# Antibody Fv mutations against a class I adenylate-forming enzyme family protein

Target, from Actinomycetes: TKDADGYYTIVDRKKDLIIRGGYNVYPREVEEILYQHPAVAEAAVIGIQHAELGEEVGAAVALKPGAEVDPEELKNFVRDRLAAYKYPRSVWLVDALPKGPTGKILRRKVERSE

Starting Fv, numbered sequentially along each chain: VH: QVQLVQSGAEVKKPGSSVKVSCKASGYTSTYATIHWVRQAPGQGLEWMGWILLYNGATQYNEKFKGRVTITADKSTSTAYMELSSLRSEDTAVYYCARVTNGRAYWGQGTTVTVSS VL: DIQMTQSPSSLSASVGDRVTITCKASQNVEEFVAWYQQKPGKAPKSLISSASTLHSGVPSRFSGSGSGTDFTLTISSLQPEDFATYFCQQDFSNPRTFGQGTKVEIK

A model of the two together, with the target as the first chain:
């Protein structure tokens, strides 16, 4: 259906599907794996514009208080647990993820850091 | 140091089931992802599926879906693979493996022989 | 399913020889190919991940290369402990699949 602004693109919707080089990647599947990492408090998986693949997989991650983790560890955590086309090639750490009035994470407002 | 210790060899009749255990010890065993792979005599390796010990999440190779059940006991850091409706072609060595950063650490293998 | 085809299926070589084993994927798997060594009666041992990343503790005479569909494992100077069967494996897509193996035998 049409939203309030009437605008749809794969990037703008930040929906339940990333198409990476013809392969379907579901952000929730990747997020659920990321949530299993002991350092992770919140995660939002999004598609990033990619010249050759159409989209690449990226993830914004907020860590638990006092936790420290190399973003490469988070990438490998997913890689070890899912098919390799699904793991995020970019992981950036954020203080907090953007949320709506109900407190739910708004994937469409997640911005790549760098 | 991560170690994976599997249950002992089994001889089974066609139509029965087998349940193989794989106990993970050492660092991070609660968060380990355990893969199951089998190797029939003189054959290559065949991936069966994986389980995340922490929460029991699984994925299966479609070839085995319906006959294989992978489970875990988080309190003992043990994964289990049960294969039902055994046939002679299920005769193989069954391995569990922990995969970390693309490197697999393998259990010693469990020989399952299916014969009438 | 992505089929992994190794060649040769077996080879005979002498200590000191350079050995090359190839692996071809039925479709693009990017760099997501691993190599394993297996000795008789033993579990496989990881040698290389991501086509070319040598795991710690693996001798430097082992190297891997390739991307896309064509991959190579090279042993630069074969040692007595290297006589084994070698497998490639893709983890780009599930199900993860293995090559049929290459047996390296003493000549």
């Amino acid at each position: 259906t049409k939203d309030a602004d009437g605008y749809y693109t794969i990037v703008d919707r930040k929906k339940d599907l990333i198409i990476r080089g013809g392969y379907n990647v579901y952000p929730r599947e990747v997020e659920e794996i990321l949530y299993q990492h002991p350092a992770v408090a919140e995660a939002a998986v999004i598609g990033i514009q990619h010249a050759e693949l159409g989209e690449e997989v990226g993830a914004a991650v907020a860590l638990k208080p006092g936790a420290e983790v190399d973003p490469e560890e988070l990438k490998n955590f997913v890689r070890d647990r899912l098919a390799a086309y699904k793991y995020p090639r970019s992981v950036w750490l954020v203080d907090a993820l953007p949320k709506g009035p109900t407190g739910k994470i708004l994937r469409r407002k997640v911005e790549r850091s760098e | 140091q991560v170690q994976l210790v599997q249950s002992g060899a089994e001889v089974k009749k066609p139509g029965s089931s087998v349940k193989v255990s794989c106990k993970a010890s050492g660092y991070t065993s609660t968060y380990a992802t355990i893969h199951w792979v089998r190797q029939a005599p003189g054959q290559g390796l065949e991936w069966m599926g994986w389980i995340l010990l922490y929460n029991g999440a699984t994925q299966y190779n479609e070839k085995f879906k319906g006959r294989v059940t992978i489970t875990a006991d988080k309190s003992t850091s043990t994964a289990y693979m049960e294969l039902s409706s055994l046939r002679s072609e299920d005769t193989a060595v069954y391995y569990c493996a922990r995969v970390t950063n693309g490197r697999a650490y393998w259990g010693q293998g469990t020989t399952v022989t299916v014969s009438s | 399913d992505i089929q992994m085809t190794q060649s040769p299926s077996s080879l005979s070589a002498s200590v000191g020889d350079r050995v090359t084993i190839t692996c071809k994927a039925s479709q693009n798997v990017e760099e997501f190919v691993a190599w394993y060594q297996q000795k008789p009666g033993k579990a496989p041992k990881s040698l290389i991940s991501s086509a070319s990343t040598l795991h710690s503790g693996v001798p430097s005479r082992f190297s891997g290369s390739g991307s896309g569909t064509d991959f190579t494992l090279t042993i630069s100077s074969l040692q007595p402990e290297d006589f084994a069967t070698y497998f490639c494996q893709q983890d780009f897509s599930n199900p993860r699949t293995f090559g049929q193996g290459t047996k390296v035998e003493i000549k």

All structures and binding outcomes here are computational predictions, and none has been measured.

## Trial 1: VH Gly102 to Gln, VL Ser93 to Gly

VH Gly102 to Gln with VL Ser93 to Gly is predicted to boost binding greatly. The starting Fv has no reliable modelled placement, whereas this variant does. In CDR-H3, Gln102 hydrogen-bonds to target Asn76 and Asp80 and packs against Arg79, while VL Gly93 only grazes target Ala83 and Tyr85. The glutamine's reach and polar amide may explain the gain, although neither mutation is tested alone. This variant becomes the baseline.

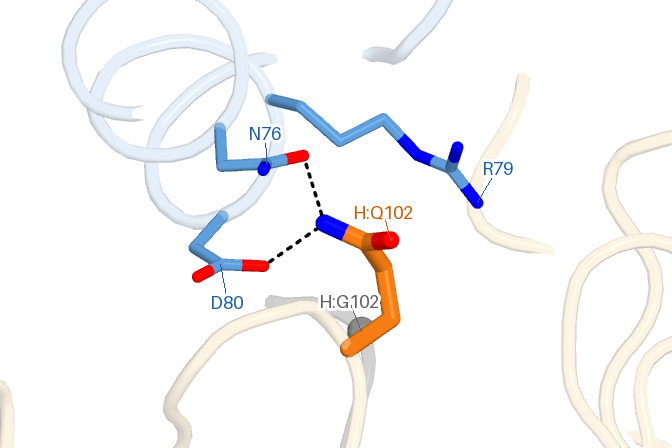
VH Gly102 to Gln beside target Asn76, Arg79 and Asp80, with old side chains gray, new ones orange and target residues blue. Only one of the repeated predictions is pictured each time, with dashes for its possible hydrogen bonds; the discussion ignores those that don't recur across predictions.

## Trial 2: VH Gln102 to Pro, VL Asp91 to Thr, VL Arg96 to His

With VH Gln102 to Pro, VL Asp91 to Thr and VL Arg96 to His, predicted affinity decreases sharply. The Fv can no longer be placed reliably. In the baseline, VL Asp91 forms a salt bridge with target Arg79, and VL Arg96 hydrogen-bonds to the target Asp80 backbone. Proline also cannot reproduce the hydrogen bonds of VH Gln102, so several losses may contribute. The baseline stands.

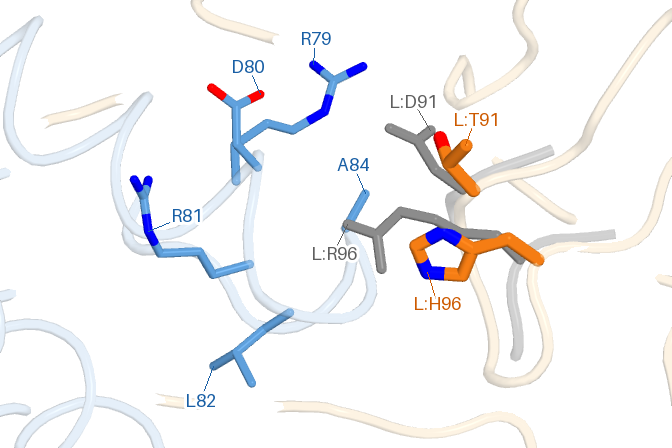
VL Asp91 to Thr and Arg96 to His, overlaid on the earlier pose, with target Arg79, Asp80, Arg81 and Ala84.

## Trial 3: VH Thr100 to Glu, VL Asn94 to Asp

Predicted binding is stronger after VH Thr100 to Glu and VL Asn94 to Asp. VL position 94 trades a glancing contact with target Ala83 for a salt bridge to Lys86, a plausible source of the gain. VH position 100 only brushes target Asp80 before and after, and VH Asn101 stops packing against target Asn76. Both mutations are kept.

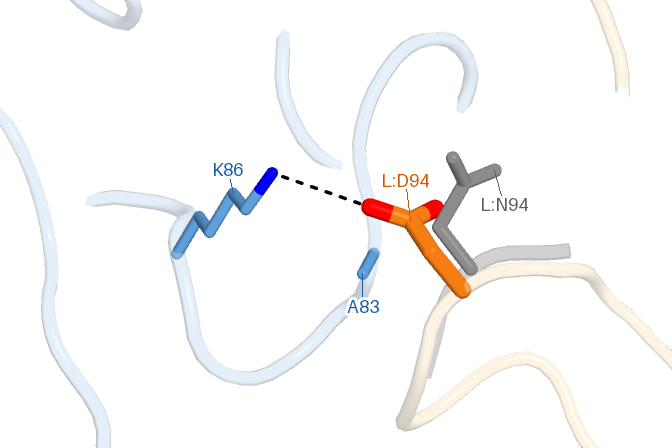
VL Asn94 to Asp with target Ala83 and Lys86.

## Trial 4: VH Asn55 to Thr, VL Asp91 to Leu

Predicted affinity increases with VH Asn55 to Thr and VL Asp91 to Leu. Thr55 preserves the hydrogen bond to target Gln36. Leu91 keeps the main-chain bond to target Ala84 but gives up the Arg79 salt bridge, and VL Arg96 loses its bond to target Asp80. These contacts do not explain the gain, but they show that the salt bridge is dispensable here. Both mutations join the baseline.

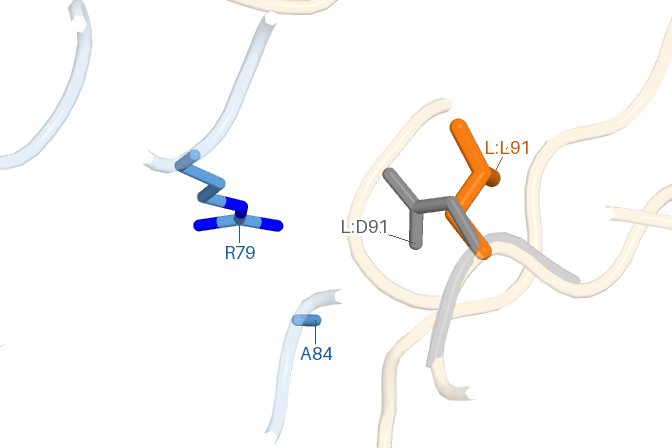
VL Asp91 to Leu with target Arg79 and Ala84.

## Trial 5: VH Ala57 to Leu, VH Val99 to Thr

VH Ala57 to Leu and VH Val99 to Thr leave predicted binding essentially unchanged. The larger Leu57 in CDR-H2 reaches target Glu32 as well as Gln36, while position 99 loosens its packing against target Asp80. VH Tyr31 loses a hydrogen bond to target Glu73. Gains and losses may cancel, and neither mutation is kept.

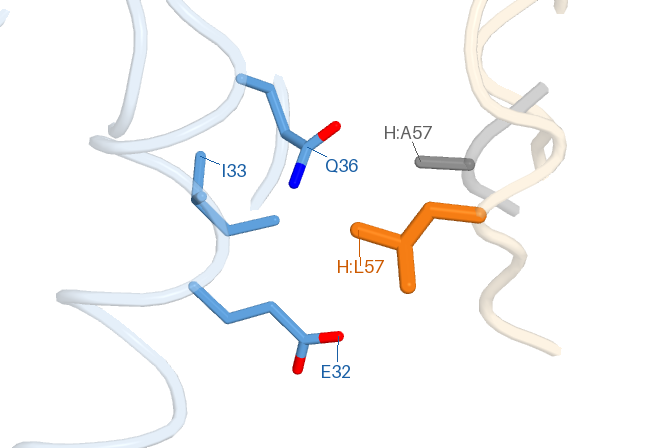
VH Ala57 to Leu with target Glu32, Ile33 and Gln36.

## Trial 6: VH Trp50 to Arg, VH Gln102 to His, VL Phe92 to Val

VH Trp50 to Arg, VH Gln102 to His and VL Phe92 to Val are predicted to diminish binding severely. No dependable placement emerges. Besides altering VH Gln102, the variant removes the Trp50 ring from target Ile33 and Arg81, and the Phe92 ring from target Tyr23 and Tyr85. An arginine near target Arg81 could also be repelled. The causes cannot be separated, and the baseline stays.

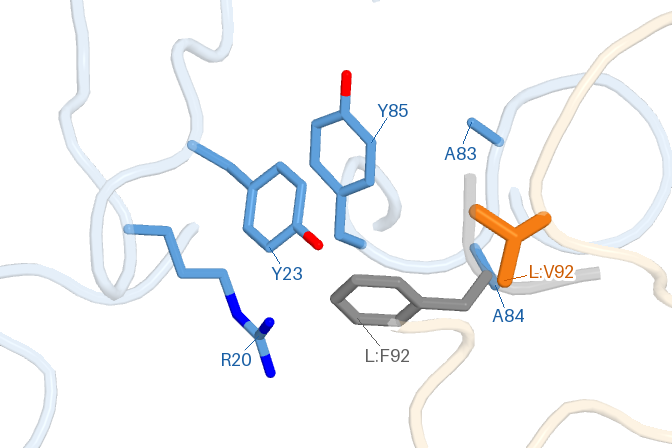
VL Phe92 to Val with target Tyr23, Ala84 and Tyr85.

## Trial 7: VH Ala32 to Asp, VL Ser50 to Glu

Predicted binding is weaker with VH Ala32 to Asp and VL Ser50 to Glu. In CDR-L2, Glu50 replaces a hydrogen bond to target Arg79 with packing and a salt bridge. VH Asp32 loses alanine's faint contact with target Arg81, and the bond from VH Tyr31 to target Glu73 disappears. Desolvating the new carboxylates may cost more than the salt bridge returns. Both mutations are dropped.

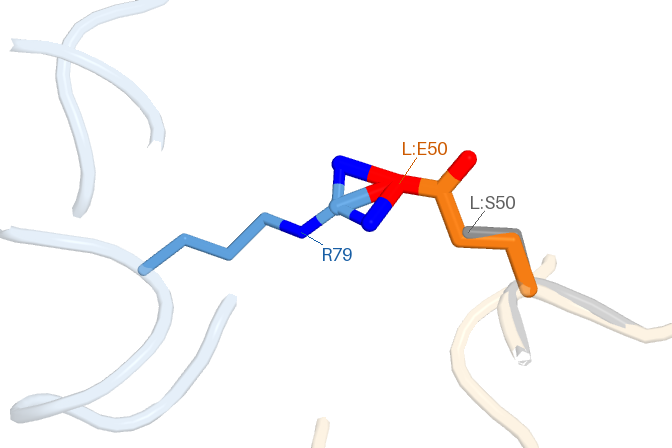
VL Ser50 to Glu with target Arg79.

## Trial 8: VH Thr55 to Ser, VL Phe32 to Tyr

Predicted affinity holds steady with VH Thr55 to Ser and VL Phe32 to Tyr. Ser55 still bonds to target Gln36. Tyr32 retains the ring's packing against target Arg79, Ala84 and Tyr87 and adds hydrogen bonds to Tyr87 and Arg89, while VH Tyr31 again releases target Glu73. The extra hydroxyl appears tolerated without clear benefit, and the baseline is unchanged.

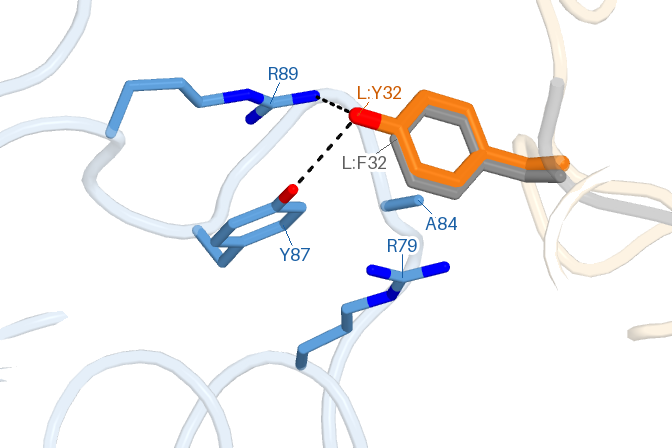
VL Phe32 to Tyr with target Arg79, Ala84, Tyr87 and Arg89.

## Trial 9: VH Thr33 to Leu, VL Phe32 to Val

Combining VH Thr33 to Leu with VL Phe32 to Val is predicted to diminish binding. Leu33 packs against target Arg81 but cannot make threonine's hydrogen bond. Val32 reaches only target Ala84, leaving Arg79 and Tyr87, and several nearby VH contacts rearrange. Together with trial 8, this suggests that VL position 32 benefits from a broad ring. Neither mutation is retained.

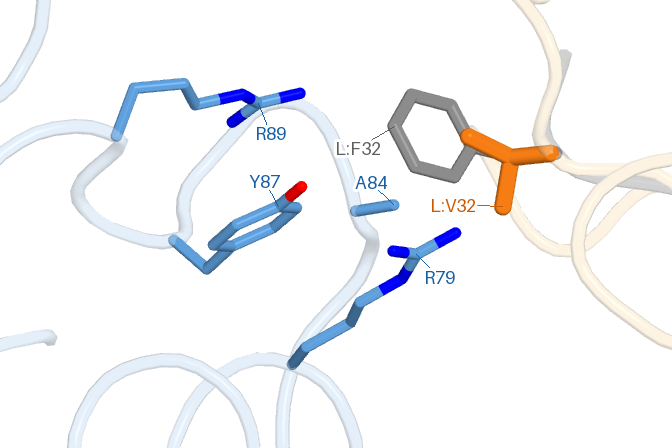
VL Phe32 to Val with target Arg79, Ala84 and Tyr87.

## Trial 10: VL Glu30 to Leu, Phe92 to Trp, Gly93 to Leu

VL Glu30 to Leu, Phe92 to Trp and Gly93 to Leu make predicted binding much weaker. Leu30 forfeits the CDR-L1 salt bridges to target Arg20 and Arg89. Trp92 and Leu93 both pack against target Tyr23 and Tyr85, but position 92 loses its main-chain bond to Tyr85, and some VH contacts lapse. Added bulk seems a poor exchange for these polar interactions, and the baseline remains.

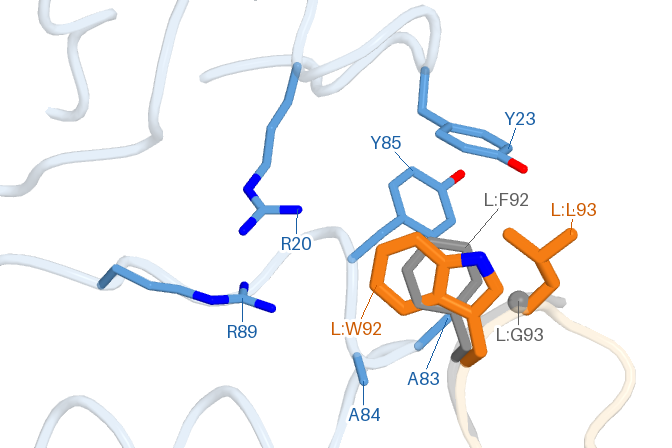
VL Phe92 to Trp and Gly93 to Leu with target Tyr23, Ala84 and Tyr85.

## Trial 11: VH His35 to Arg, VL Phe92 to Tyr

Predicted affinity decreases with VH His35 to Arg and VL Phe92 to Tyr. Arg35 bonds to the backbone of target Asp80, which histidine only skims. Tyr92 keeps phenylalanine's contacts and adds a hydrogen bond to target Arg20. VH Glu100 gains a salt bridge to target Arg81, but VH Thr33 loses its bond there and VH Trp50 leaves target Ile33. The long arginine may disturb its neighbours. The variant is set aside.

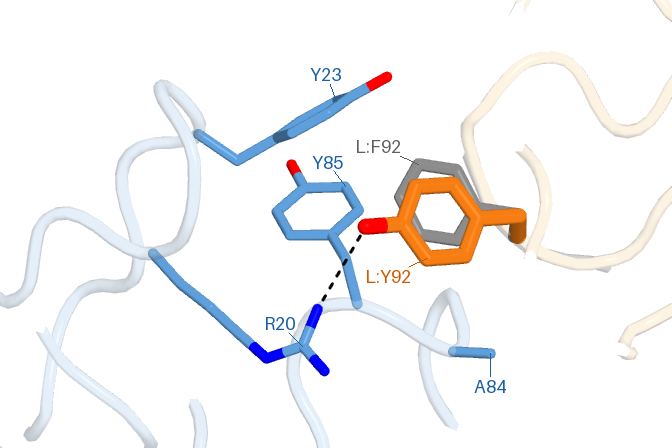
VL Phe92 to Tyr with target Arg20, Tyr23, Ala84 and Tyr85.

## Trial 12: VH His35 to Trp, VL Glu30 to Val

VH His35 to Trp with VL Glu30 to Val is predicted to diminish binding greatly. Neither new residue keeps steady contact with the target, and VH Tyr31 and Thr55 also lose contacts. As in trial 10, a large drop accompanies loss of the salt bridges to target Arg20 and Arg89, suggesting that this basic patch needs an acidic partner. The baseline is retained.

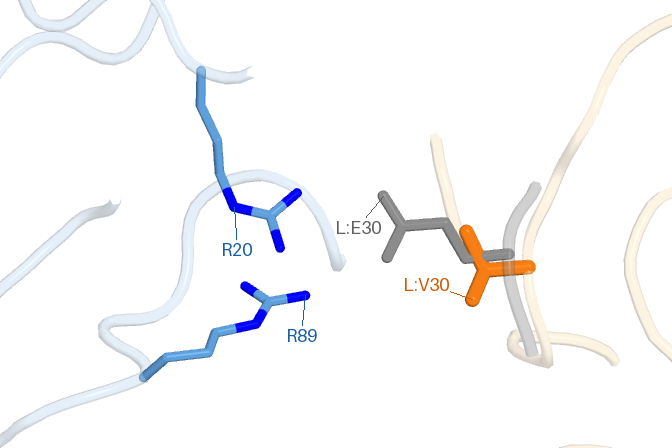
VL Glu30 to Val with target Arg20 and Arg89.

## Trial 13: VH His35 to Arg, VH Leu52 to Phe

With VH His35 to Arg and VH Leu52 to Phe, predicted binding is weaker. Arg35 again bonds to the target Asp80 backbone, and Phe52 adds target Arg81 to leucine's contacts with Gln36 and Phe77. VH Tyr54 gains target Pro38, while VH Tyr31 loses target Glu73. These mostly added contacts do not explain the decline, though bulk at VH position 35 may be unfavorable. Neither mutation is kept.

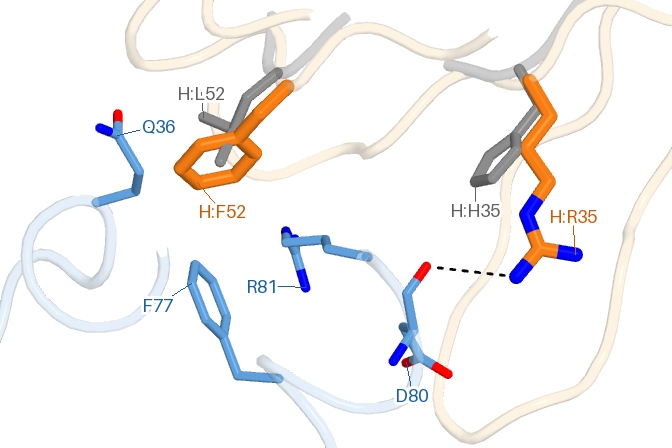
VH Leu52 to Phe and His35 to Arg with target Gln36, Phe77, Asp80 and Arg81.

## Trial 14: VH Leu52 to Phe, VL Phe92 to Leu

Predicted affinity decreases steeply after VH Leu52 to Phe and VL Phe92 to Leu. Phe52 exchanges target Phe77 for Arg81, and VH Tyr31 also leaves target Phe77. Leu92 still packs against target Tyr23 and Tyr85 but loses the main-chain bonds to Ala84 and Tyr85. Phenylalanine may hold CDR-L3 in the geometry those bonds require. The baseline stands.

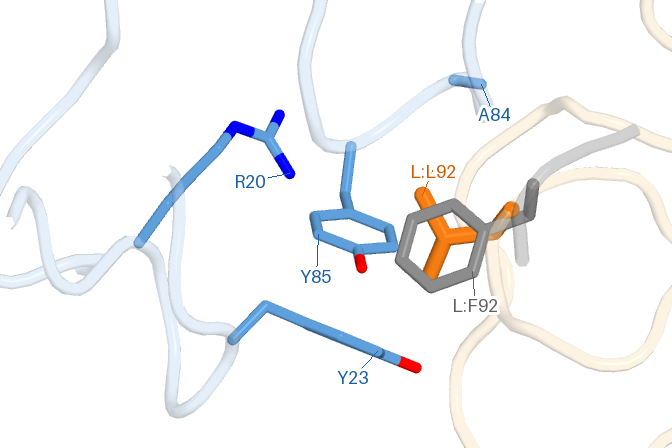
VL Phe92 to Leu with target Tyr23, Ala84 and Tyr85.

## Trial 15: VH Ser29 to Phe, Ala32 to Pro, Val99 to Thr

VH Ser29 to Phe, Ala32 to Pro and Val99 to Thr are predicted to boost binding. Their own contacts hardly change: position 29 stays off the target, 32 grazes target Arg81, and 99 packs against target Asp80. Instead, VH Thr30, Thr33 and Leu52 gain contacts with target Phe77, the Arg81 backbone and Ile33, respectively, while VH Tyr31 leaves target Pro38, Glu73 and Phe77. Phe29 and Pro32 may reshape CDR-H1, though neither is isolated. All three mutations enter the baseline.

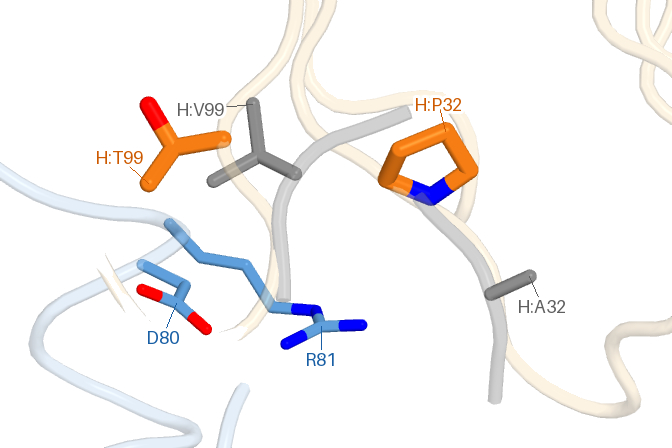
VH Val99 to Thr and Ala32 to Pro with target Asp80 and Arg81.

## Trial 16: VH Thr33 to Tyr, VH Leu52 to Ile

Predicted binding is far weaker with VH Thr33 to Tyr and VH Leu52 to Ile. Tyr33 packs against target Arg81 but loses the bond to its backbone. Ile52 only skims target Ile33 and Gln36, whereas leucine packs against Ile33 and Arg81. VL Arg96 gains a bond to the target Leu82 backbone, but this region appears to prefer threonine's small hydroxyl and leucine's shape. Both mutations are discarded.

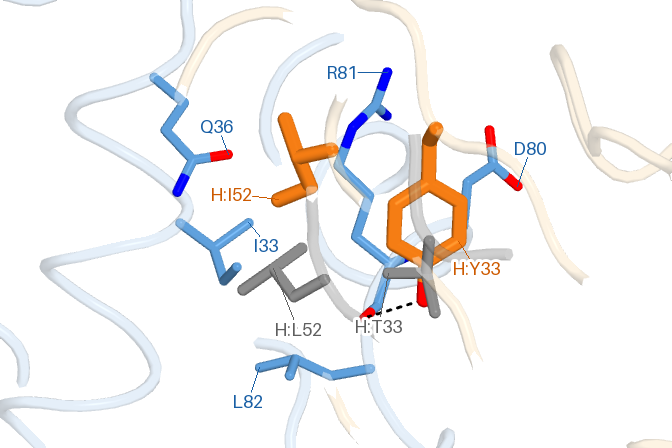
VH Thr33 to Tyr and Leu52 to Ile with target Ile33, Gln36 and Arg81.

## Trial 17: VL Phe92 to Pro, VL Asp94 to Gly

VL Phe92 to Pro and VL Asp94 to Gly bring a large decrease in predicted affinity. The Fv's position becomes uncertain. Proline lacks both the aromatic ring and the backbone NH of Phe92, which probably undermines contact with target Ala84 and Tyr85. In this baseline Asp94 only grazes target Ala83, though glycine could loosen the loop. The baseline is unchanged.

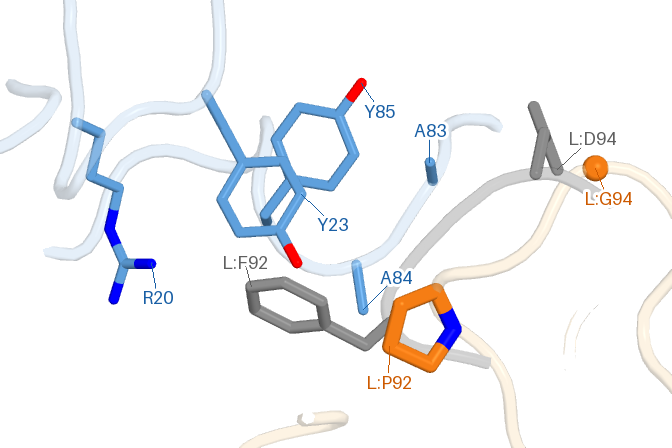
VL Phe92 to Pro and Asp94 to Gly with target Tyr23, Ala83, Ala84 and Tyr85.

## Final design and target preferences

The best design comes from trial 15, carries the mutations of trials 1, 3, 4 and 15, and has far stronger predicted binding than the start.

Final Fv: VH: QVQLVQSGAEVKKPGSSVKVSCKASGYTFTYPTIHWVRQAPGQGLEWMGWILLYTGATQYNEKFKGRVTITADKSTSTAYMELSSLRSEDTAVYYCARTENQRAYWGQGTTVTVSS VL: DIQMTQSPSSLSASVGDRVTITCKASQNVEEFVAWYQQKPGKAPKSLISSASTLHSGVPSRFSGSGSGTDFTLTISSLQPEDFATYFCQQLFGDPRTFGQGTKVEIK

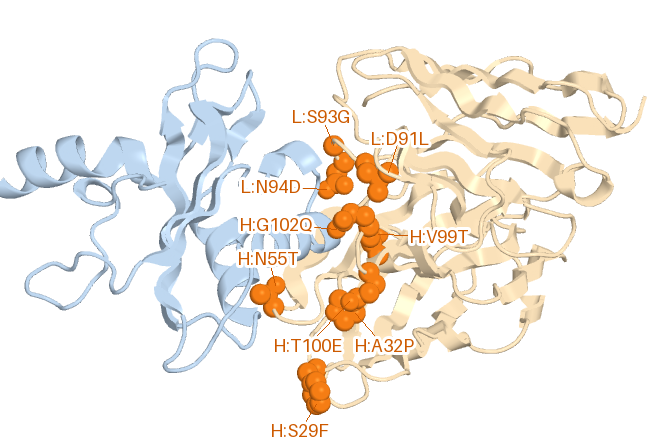
The final complex, with the target pale blue, the Fv pale orange and side chains that differ from the start as orange spheres.

Along the target's Asn76 to Arg81 helix, the predictions favor glutamine at VH 102 to bond with Asp80, small hydroxyl side chains at VH 30 and 33 for Arg81, and serine at VL 50 for Arg79. Leucine at VH 52 suits the surface between target Ile33 and Arg81.

They also favor an acid at VL 30 facing target Arg20 and Arg89, and an aromatic ring at VL 32 against target Arg79, Ala84 and Tyr87. Phenylalanine at VL 92 packs against target Tyr23 and Tyr85, while the main chain of VL 91 and 92 bonds to the target backbone at Ala84 and Tyr85.

The predictions disfavor variants that replace VL Phe92 or VH Gln102, put hydrophobic residues at VL 30, or enlarge VH 33 or 35, although each such mutation is tested alongside others. Preserving these interactions appears more useful than simply adding contacts.